# Designing a minibinder against an RND transporter

A tyrosine, the only aromatic residue of the binding site, lies beside a cluster of methionines on our target, an RND transporter from Pseudomonadaceae. The structures and outcomes that follow are all computed predictions, and none comes from an assay.

The target sequence, possibly a single domain of the protein: MKKPLLIAALAALFSLPLQAADPAPLSQGEVRKVDAAAQKITLRHGPIASIGMPPMTMVFEVEPGSLLEGVEAGDKVRFQARQEGNRYIVTELQVVEQ

The starting binder, 89 residues long: SPELRRKVREIVREIKRAFARGPEKTFTKKITDNILVDVKIERKGGELIAFNKILDDGKVALEIEIDKESLGNAYHILLFFLQRVINNQ

Predicted structure:
Amino acid sequence: MKKPLLIAALAALFSLPLQAADPAPLSQGEVRKVDAAAQKITLRHGPIASIGMPPMTMVFEVEPGSLLEGVEAGDKVRFQARQEGNRYIVTELQVVEQ
Amino acid sequence: SPELRRKVREIVREIKRAFARGPEKTFTKKITDNILVDVKIERKGGELIAFNKILDDGKVALEIEIDKESLGNAYHILLFFLQRVINNQ
Repeated sequence: MKKPLLIAALAALFSLPLQAADPAPLSQGEVRKVDAAAQKITLRHGPIASIGMPPMTMVFEVEPGSLLEGVEAGDKVRFQARQEGNRYIVTELQVVEQ
Repeated sequence: SPELRRKVREIVREIKRAFARGPEKTFTKKITDNILVDVKIERKGGELIAFNKILDDGKVALEIEIDKESLGNAYHILLFFLQRVINNQ
């Protein structure tokens, strides 16, 4: 093996794993209820890999509350959520056409 | 913990009984000194839904709905969250 290739391979290997942190795919769900006044949404959702959450129906906080504008029960959505202690917060929310 | 798993099985058994018979029902299960689960089973839009409120020191920490489709996963769902609430005390 050539010395330059071995050094480049080691650097590329080190760089590739560190840069392979693609954004987590958006989670999928269906809106069961919107409570805009409380800034909450009830989602029947698939797995949320980023926080290890299995499929379920759950009430999430929403930040910012403006994400709820135009969102209605029955809408299919893609979303991101984060966990902050016992708080589960939707931080991205997109209504999917169907 | 075996004790937590037993308590979750008891909650799930009560939910499944209510779904099988169709009565509206409300009950509370003590998990720890600080943690309770309030369960309200009622019909919404023609469907039975178990509304589970996990309370930590009397404040609602989490709200989880279990419907007929998710009933088979009820044990896993409740155990997942109750373990996390306990660990965050």

In the starting model, the binder's fourth strand forms backbone hydrogen bonds with target Thr57 and Val59. Its second helix lays Ile77, Phe80 and Phe81 across a patch that includes target Met53, Met56, Met58 and Tyr88, while acidic binder side chains meet target Arg32 and Arg44. Each trial changes the binder and is compared with the current lead, the best design up to that point.

1. What does F81Y do in the binder's second helix? It is expected to reduce affinity. Binder Phe81 rests against target Met53, Met56, Met58 and Tyr88, whereas the tyrosine variant cannot be placed reliably on the target. Tyrosine adds only a hydroxyl, but that group may find neither room nor a good hydrogen-bond partner in this largely nonpolar patch. The starting design remains the current lead.

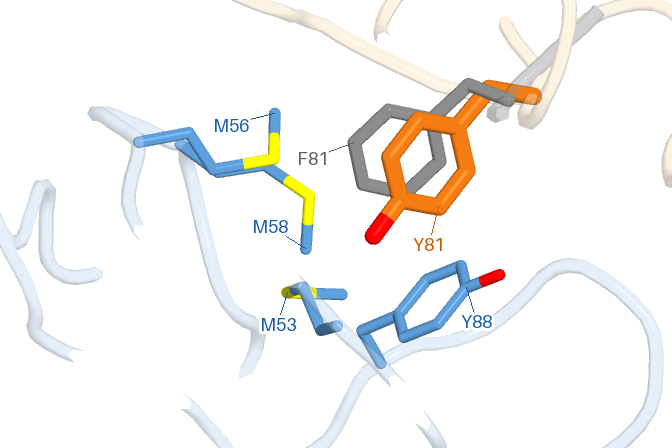
F81Y is shown with the old side chain in gray, the new one in orange, and target Met53, Met56, Met58 and Tyr88 in blue. The close-ups each come from a single predicted structure, whose polar contacts are dashed; the text follows the consensus of the predictions, so the two can differ.

2. What if I49D puts a charge on the third strand? Predicted affinity stays about the same, and the change is not kept. Binder Ile49 only grazes target Arg32, and the aspartate only grazes target Val59. The binder shifts, giving up its backbone bond to target Val59 and some packing on Val59 and Tyr88, but finding new contacts at target Pro55, Thr57 and Asn86. These gains and losses may cancel.

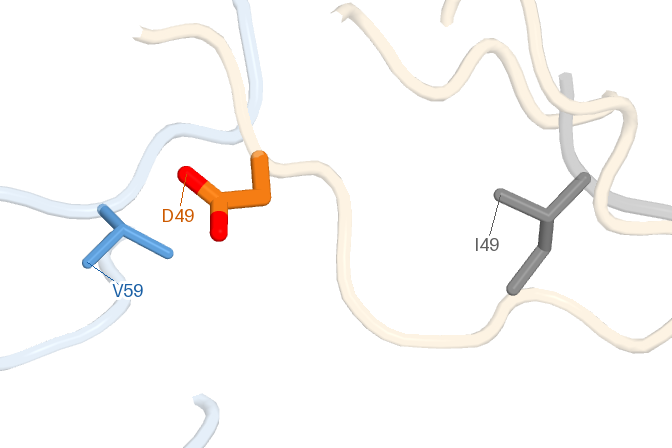
I49D appears near target Val59, with the old binder laid onto the new pose.

3. How does N88H fare at the end of the second helix? This change is expected to enhance affinity, and it enters the current lead. Binder Asn88 hydrogen-bonds to target Asn86 and the backbone of Gly85, whereas histidine simply lies against Asn86. Binder Asp67 also loses its salt bridge to target Arg32. The ring may suit this target loop, but the contacts do not explain the gain.

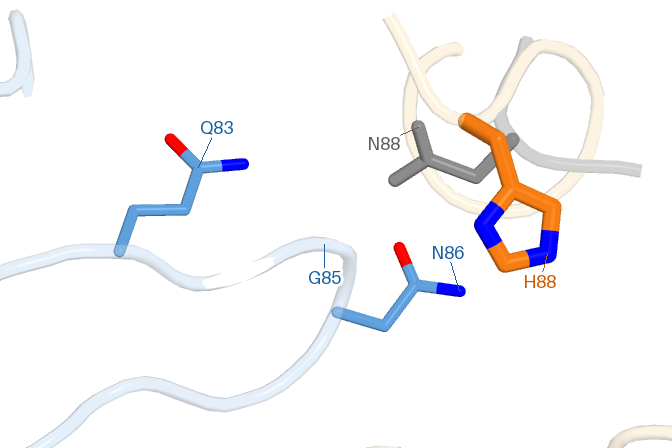
N88H is shown beside target Gln83, Gly85 and Asn86.

4. One helical turn back, what comes of R84Y? It is expected to reduce affinity sharply, so arginine stays. Binder Arg84 brushes target Gln83, Asn86 and Tyr88, and with tyrosine no dependable bound arrangement emerges. Arginine is long but can bend toward solvent, so a plausible reading is that a rigid ring cannot be accommodated here.

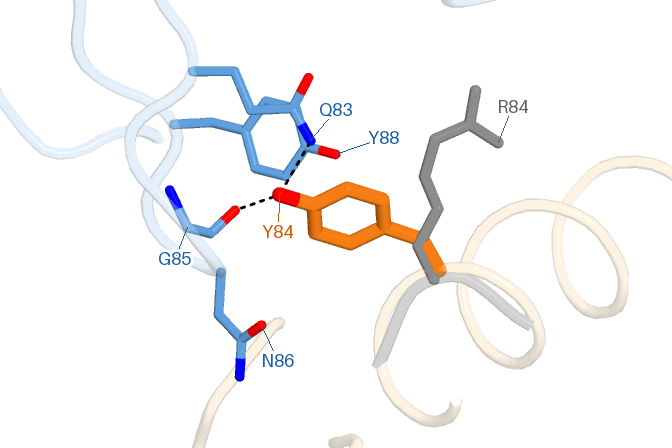
R84Y is shown with target Gln83, Gly85, Asn86 and Tyr88.

5. What does F81Y do now that the binder carries His88? Here it is expected to reduce affinity greatly, and it is set aside. Binder Phe81 still sits among target Met53, Met56, Met58 and Tyr88, and the tyrosine variant again has no trustworthy placement. A loss in both backgrounds suggests that the hydroxyl itself is the trouble.

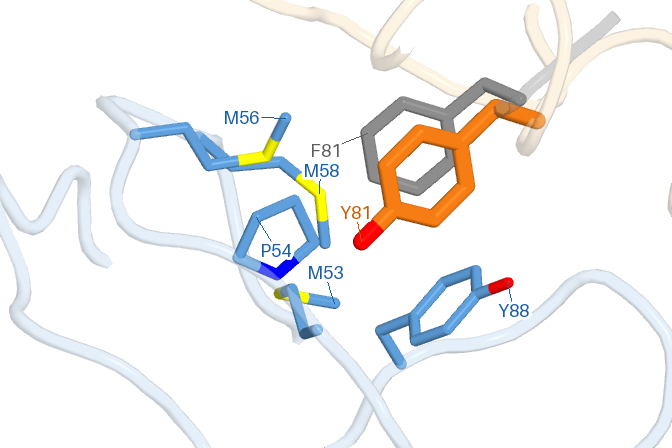
F81Y appears among target Met53, Pro54, Met56, Met58 and Tyr88.

6. What happens when R84A trims the helix's arginine to a methyl group? Affinity is expected to hold about steady, and the current lead stands. Alanine keeps only a faint contact with target Asn86, and binder Phe80 comes away from target Gly52 and Pro54. Since arginine seems dispensable in this background, the earlier penalty probably comes from adding tyrosine's ring rather than from removing the charge.

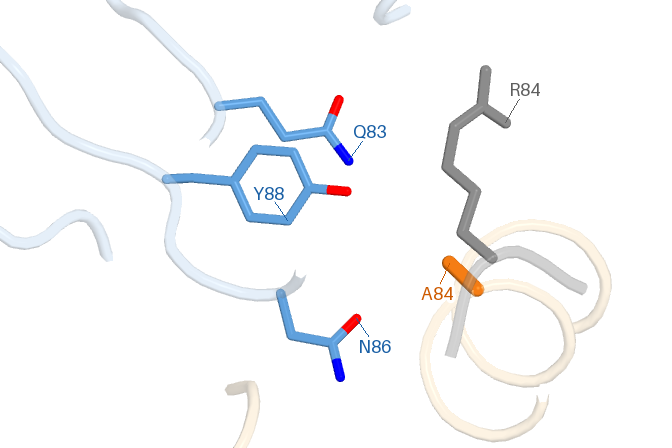
R84A is shown with target Gln83, Asn86 and Tyr88.

7. What about A61R, on the fourth strand? It leaves predicted affinity much as it is and is not carried forward. Both alanine and arginine make only glancing contact with target Asn86. The added length and charge find no partner, which probably explains the indifference.

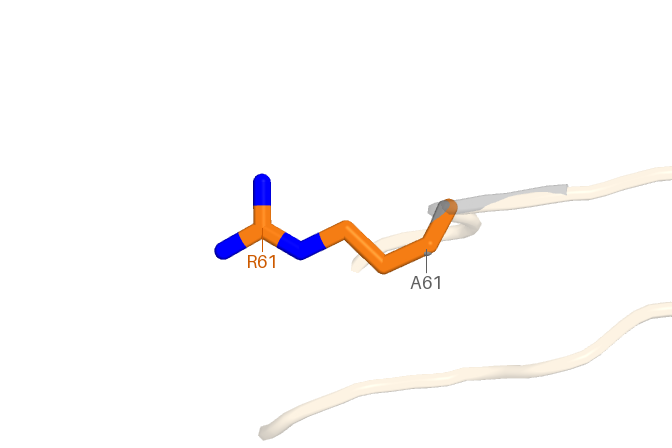
A61R is shown with no target residue close enough to be drawn.

8. How does the methionine patch respond to F81M? The change is expected to enhance affinity greatly, and it joins the current lead. Binder Met81 nestles against target Met53, Met56 and Tyr88, though in this model it lacks phenylalanine's contact with target Met58. Binder Arg84 gains hydrogen bonds to target Gln83 and the backbone of Ile51, and binder His88 also bonds to Gln83, while binder Phe80 leaves target Gly52. A flexible nonpolar chain may fit the patch better than a ring and let the helix settle.

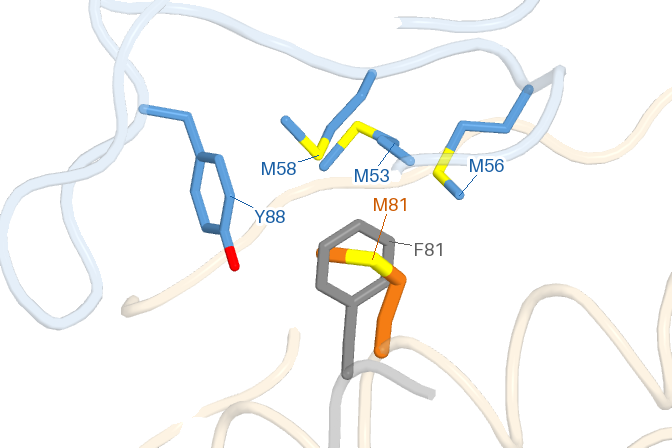
F81M appears among target Met53, Met56, Met58 and Tyr88.

9. What follows when L62V shortens a fourth-strand side chain? Little change in affinity is predicted, and leucine stays. Binder Leu62 leans on target Tyr88, while valine makes no lasting contact. The binder moves and loses its backbone bonds to target Thr57 and Val59. Perhaps in compensation, binder Glu47 gains a salt bridge to target Arg32 and a hydrogen bond to Thr57.

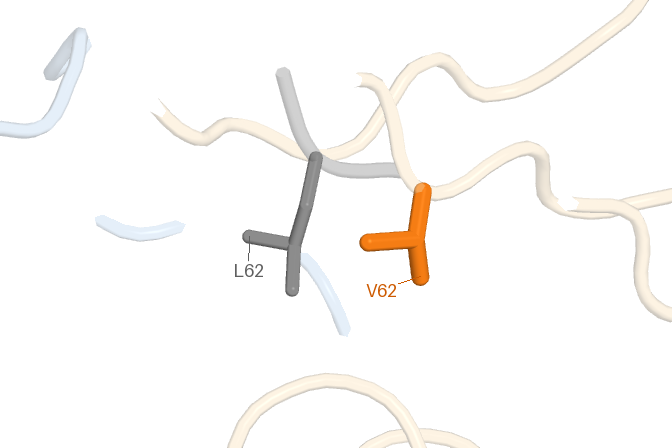
L62V is shown with the old binder laid onto the new pose and no target residue near enough to draw.

10. And D56V, which takes a charge off the third strand? It is expected to enhance affinity and becomes part of the current lead. Both aspartate and valine only skim target Asn86, but binder Val85 now rests against that residue. Valine is well suited to strands, so the benefit may be indirect, through firmer support for the binder's helix.

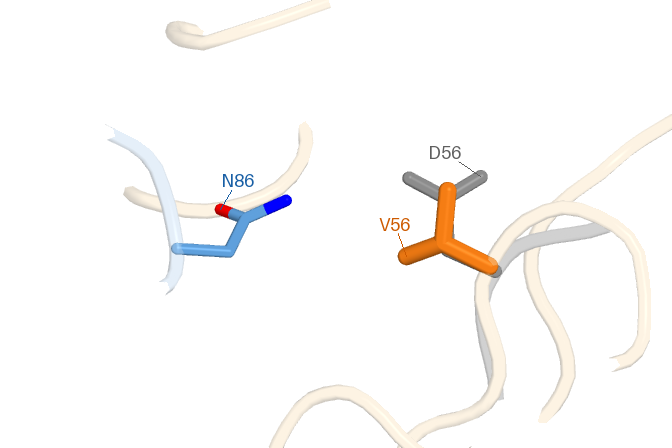
D56V is shown near target Asn86.

11. What does H88T bring to the end of the helix? Expected affinity is about the same, so histidine is retained. In the current lead, binder His88 lies against target Gly85, and threonine touches both Gly85 and Asn86. A small polar side chain apparently serves this loop about as well as the ring.

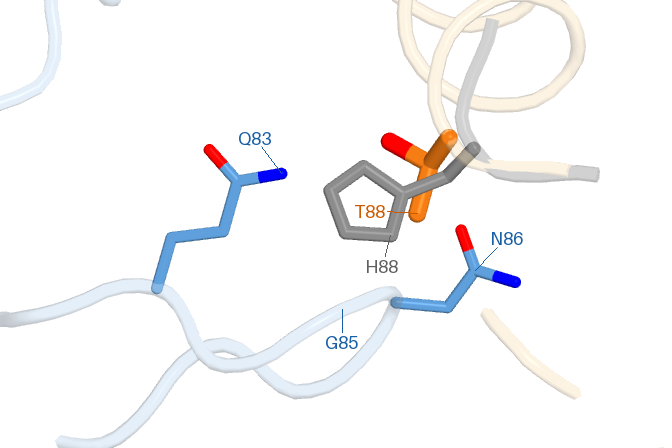
H88T appears beside target Gln83, Gly85 and Asn86.

12. What is the effect of Q89M at the binder's C terminus? No appreciable change in affinity is expected, and glutamine stays. Binder Gln89 scarcely reaches target Asn86, and methionine holds no stable contact. Chain ends are often mobile, which may leave the new side chain little chance to pack.

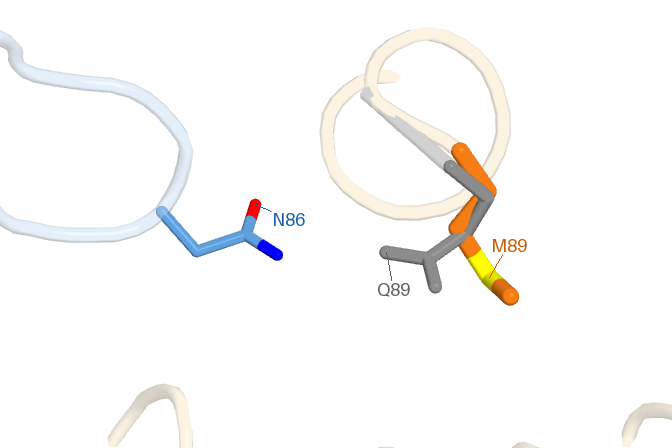
Q89M is shown with target Asn86.

13. How does H76Y play out, earlier in the second helix? Predicted affinity hardly moves, and the change is not kept. Binder His76 has no persistent target contact in the current lead, whereas tyrosine lies against target Pro54. Binder Glu65 gains a salt bridge to target Arg32, but binder Arg84 loses its bond to target Gln83. Aromatic rings often pair well with proline, yet here the exchange seems to come out even.

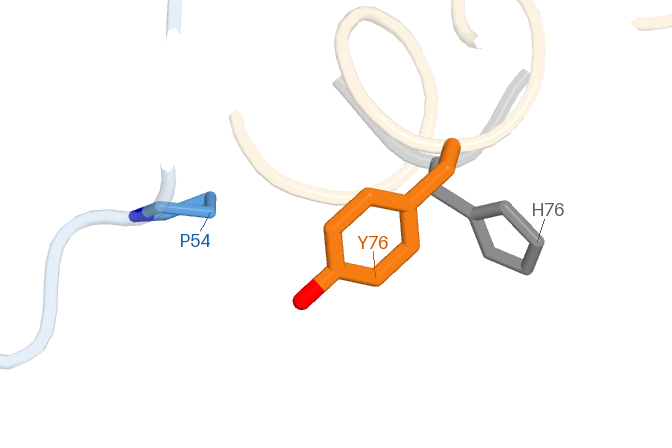
H76Y is shown beside target Pro54.

14. What if F80I swaps a helix ring for a branched chain? Affinity is expected to remain similar, and the current lead keeps phenylalanine. Binder Phe80 covers target Met53, Pro54 and Met56, while isoleucine reaches only Pro54. A new hydrogen bond from binder Arg84 to the backbone of target Gly52 may offset the smaller footprint.

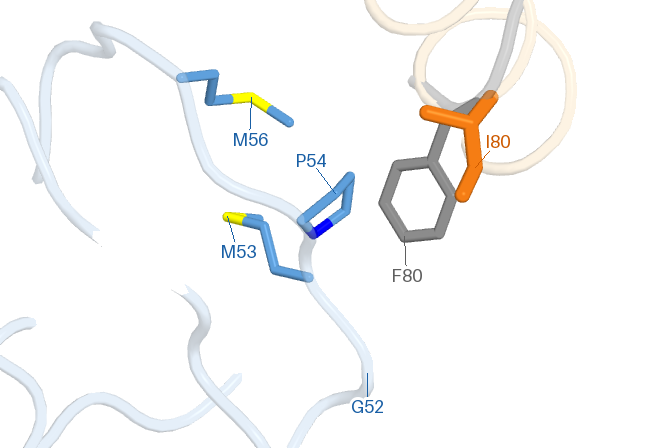
F80I appears with target Gly52, Met53, Pro54 and Met56.

15. What does E69D do near the start of the second helix? It is expected to leave affinity essentially unchanged, and glutamate stays. Both acids form a salt bridge with target Arg44, whose long side chain can presumably adjust to the shorter partner.

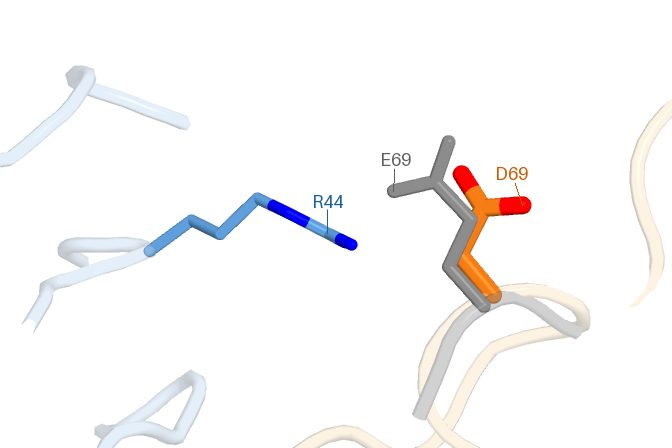
E69D is shown with target Arg44.

16. What comes of I77F, which enlarges a nonpolar side chain on the helix? It is expected to reduce affinity substantially, so isoleucine stays. Binder Ile77 sits on target Met56, and phenylalanine touches target Pro55 as well. Binder Glu63 gains a salt bridge to target Lys40, and binder Arg84 gains hydrogen bonds to target Tyr88 and the Gly52 backbone. These added contacts do not explain the loss, though the larger ring may strain the packing.

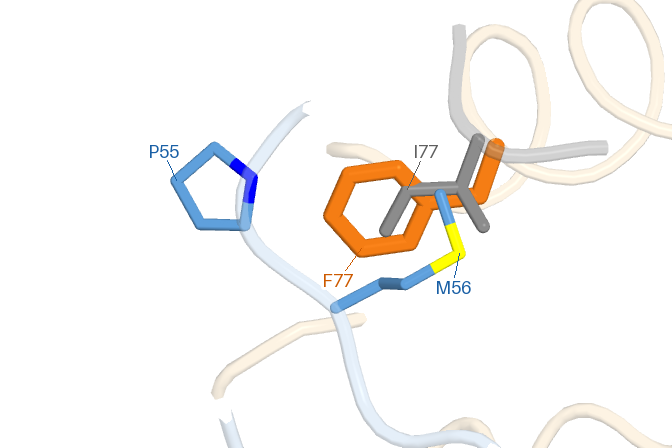
I77F appears beside target Pro55 and Met56.

17. What happens when E69K reverses a charge on the helix? Predicted affinity is about the same, and the change is not adopted. The salt bridge from binder Glu69 to target Arg44 disappears, and lysine lies alongside the arginine instead. The bridge therefore seems to contribute little, as is common for charge pairs exposed to water.

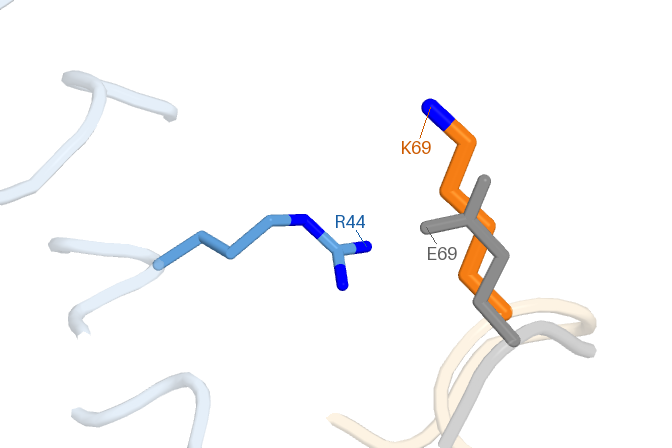
E69K is shown beside target Arg44.

18. How does E69T, with its small neutral side chain, compare? It too is expected to leave affinity roughly level, and glutamate remains. Threonine replaces the salt bridge with a hydrogen bond to target Arg44. Acidic, basic and neutral polar residues all fare alike here, suggesting a permissive position.

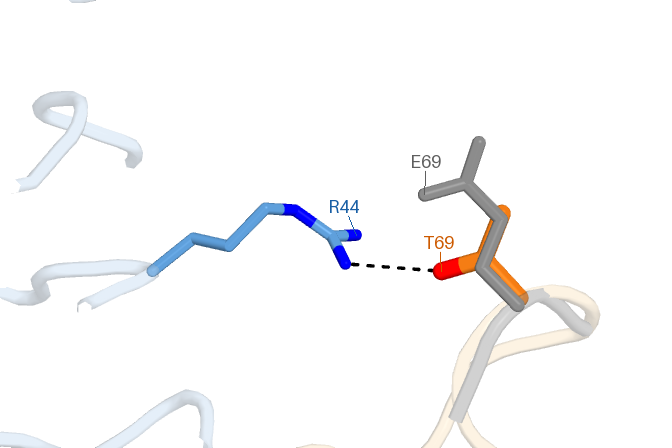
E69T appears next to target Arg44.

The best design overall carries D56V/F81M/N88H. Together these changes are expected to enhance affinity greatly over the start, and the interface is modelled with confidence.

Its sequence: SPELRRKVREIVREIKRAFARGPEKTFTKKITDNILVDVKIERKGGELIAFNKILVDGKVALEIEIDKESLGNAYHILLFMLQRVINHQ

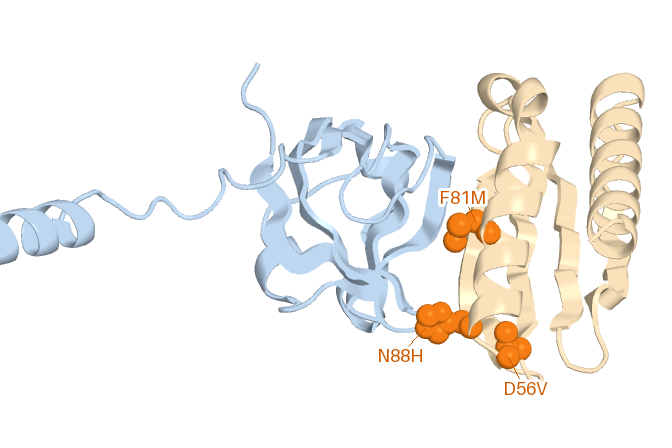
The whole final complex shows the target in pale blue and the binder in pale orange, with the side chains changed by D56V/F81M/N88H as orange spheres.

What, then, does this target want from a binder? The predictions favor a paired strand beside a helix with a nonpolar face. On the strand, binder Glu63 and Glu65 make backbone bonds with target Val59 and Thr57, while binder Leu62 and Ile64 rest on target Tyr88 and Met58. Shifted arrangements that give up backbone pairing can fare about as well.

On the helix, binder positions 77, 80 and 81 cover the target's methionine patch. The strongest predicted preference is for flexible methionine at 81, which in the final model touches target Met53, Met56, Met58 and Tyr88. Position 77 favors isoleucine over phenylalanine, while 80 accepts either. Near the target's Gly85 and Asn86 loop, the predictions favor histidine or threonine at binder position 88 and valine over aspartate at binder position 56, with binder Val85 meeting the loop. Binder Arg84 bonds to target Ile51 and Gln83, although alanine does as well in the earlier Phe81 background.

The substitutions to avoid, by these predictions, are tyrosine at binder positions 81 and 84 and phenylalanine at 77. The changes tried at binder positions 49, 61, 62, 69, 76 and 89 make little difference, so the fit of the helix against the methionines appears to matter more than charge pairing at the rim.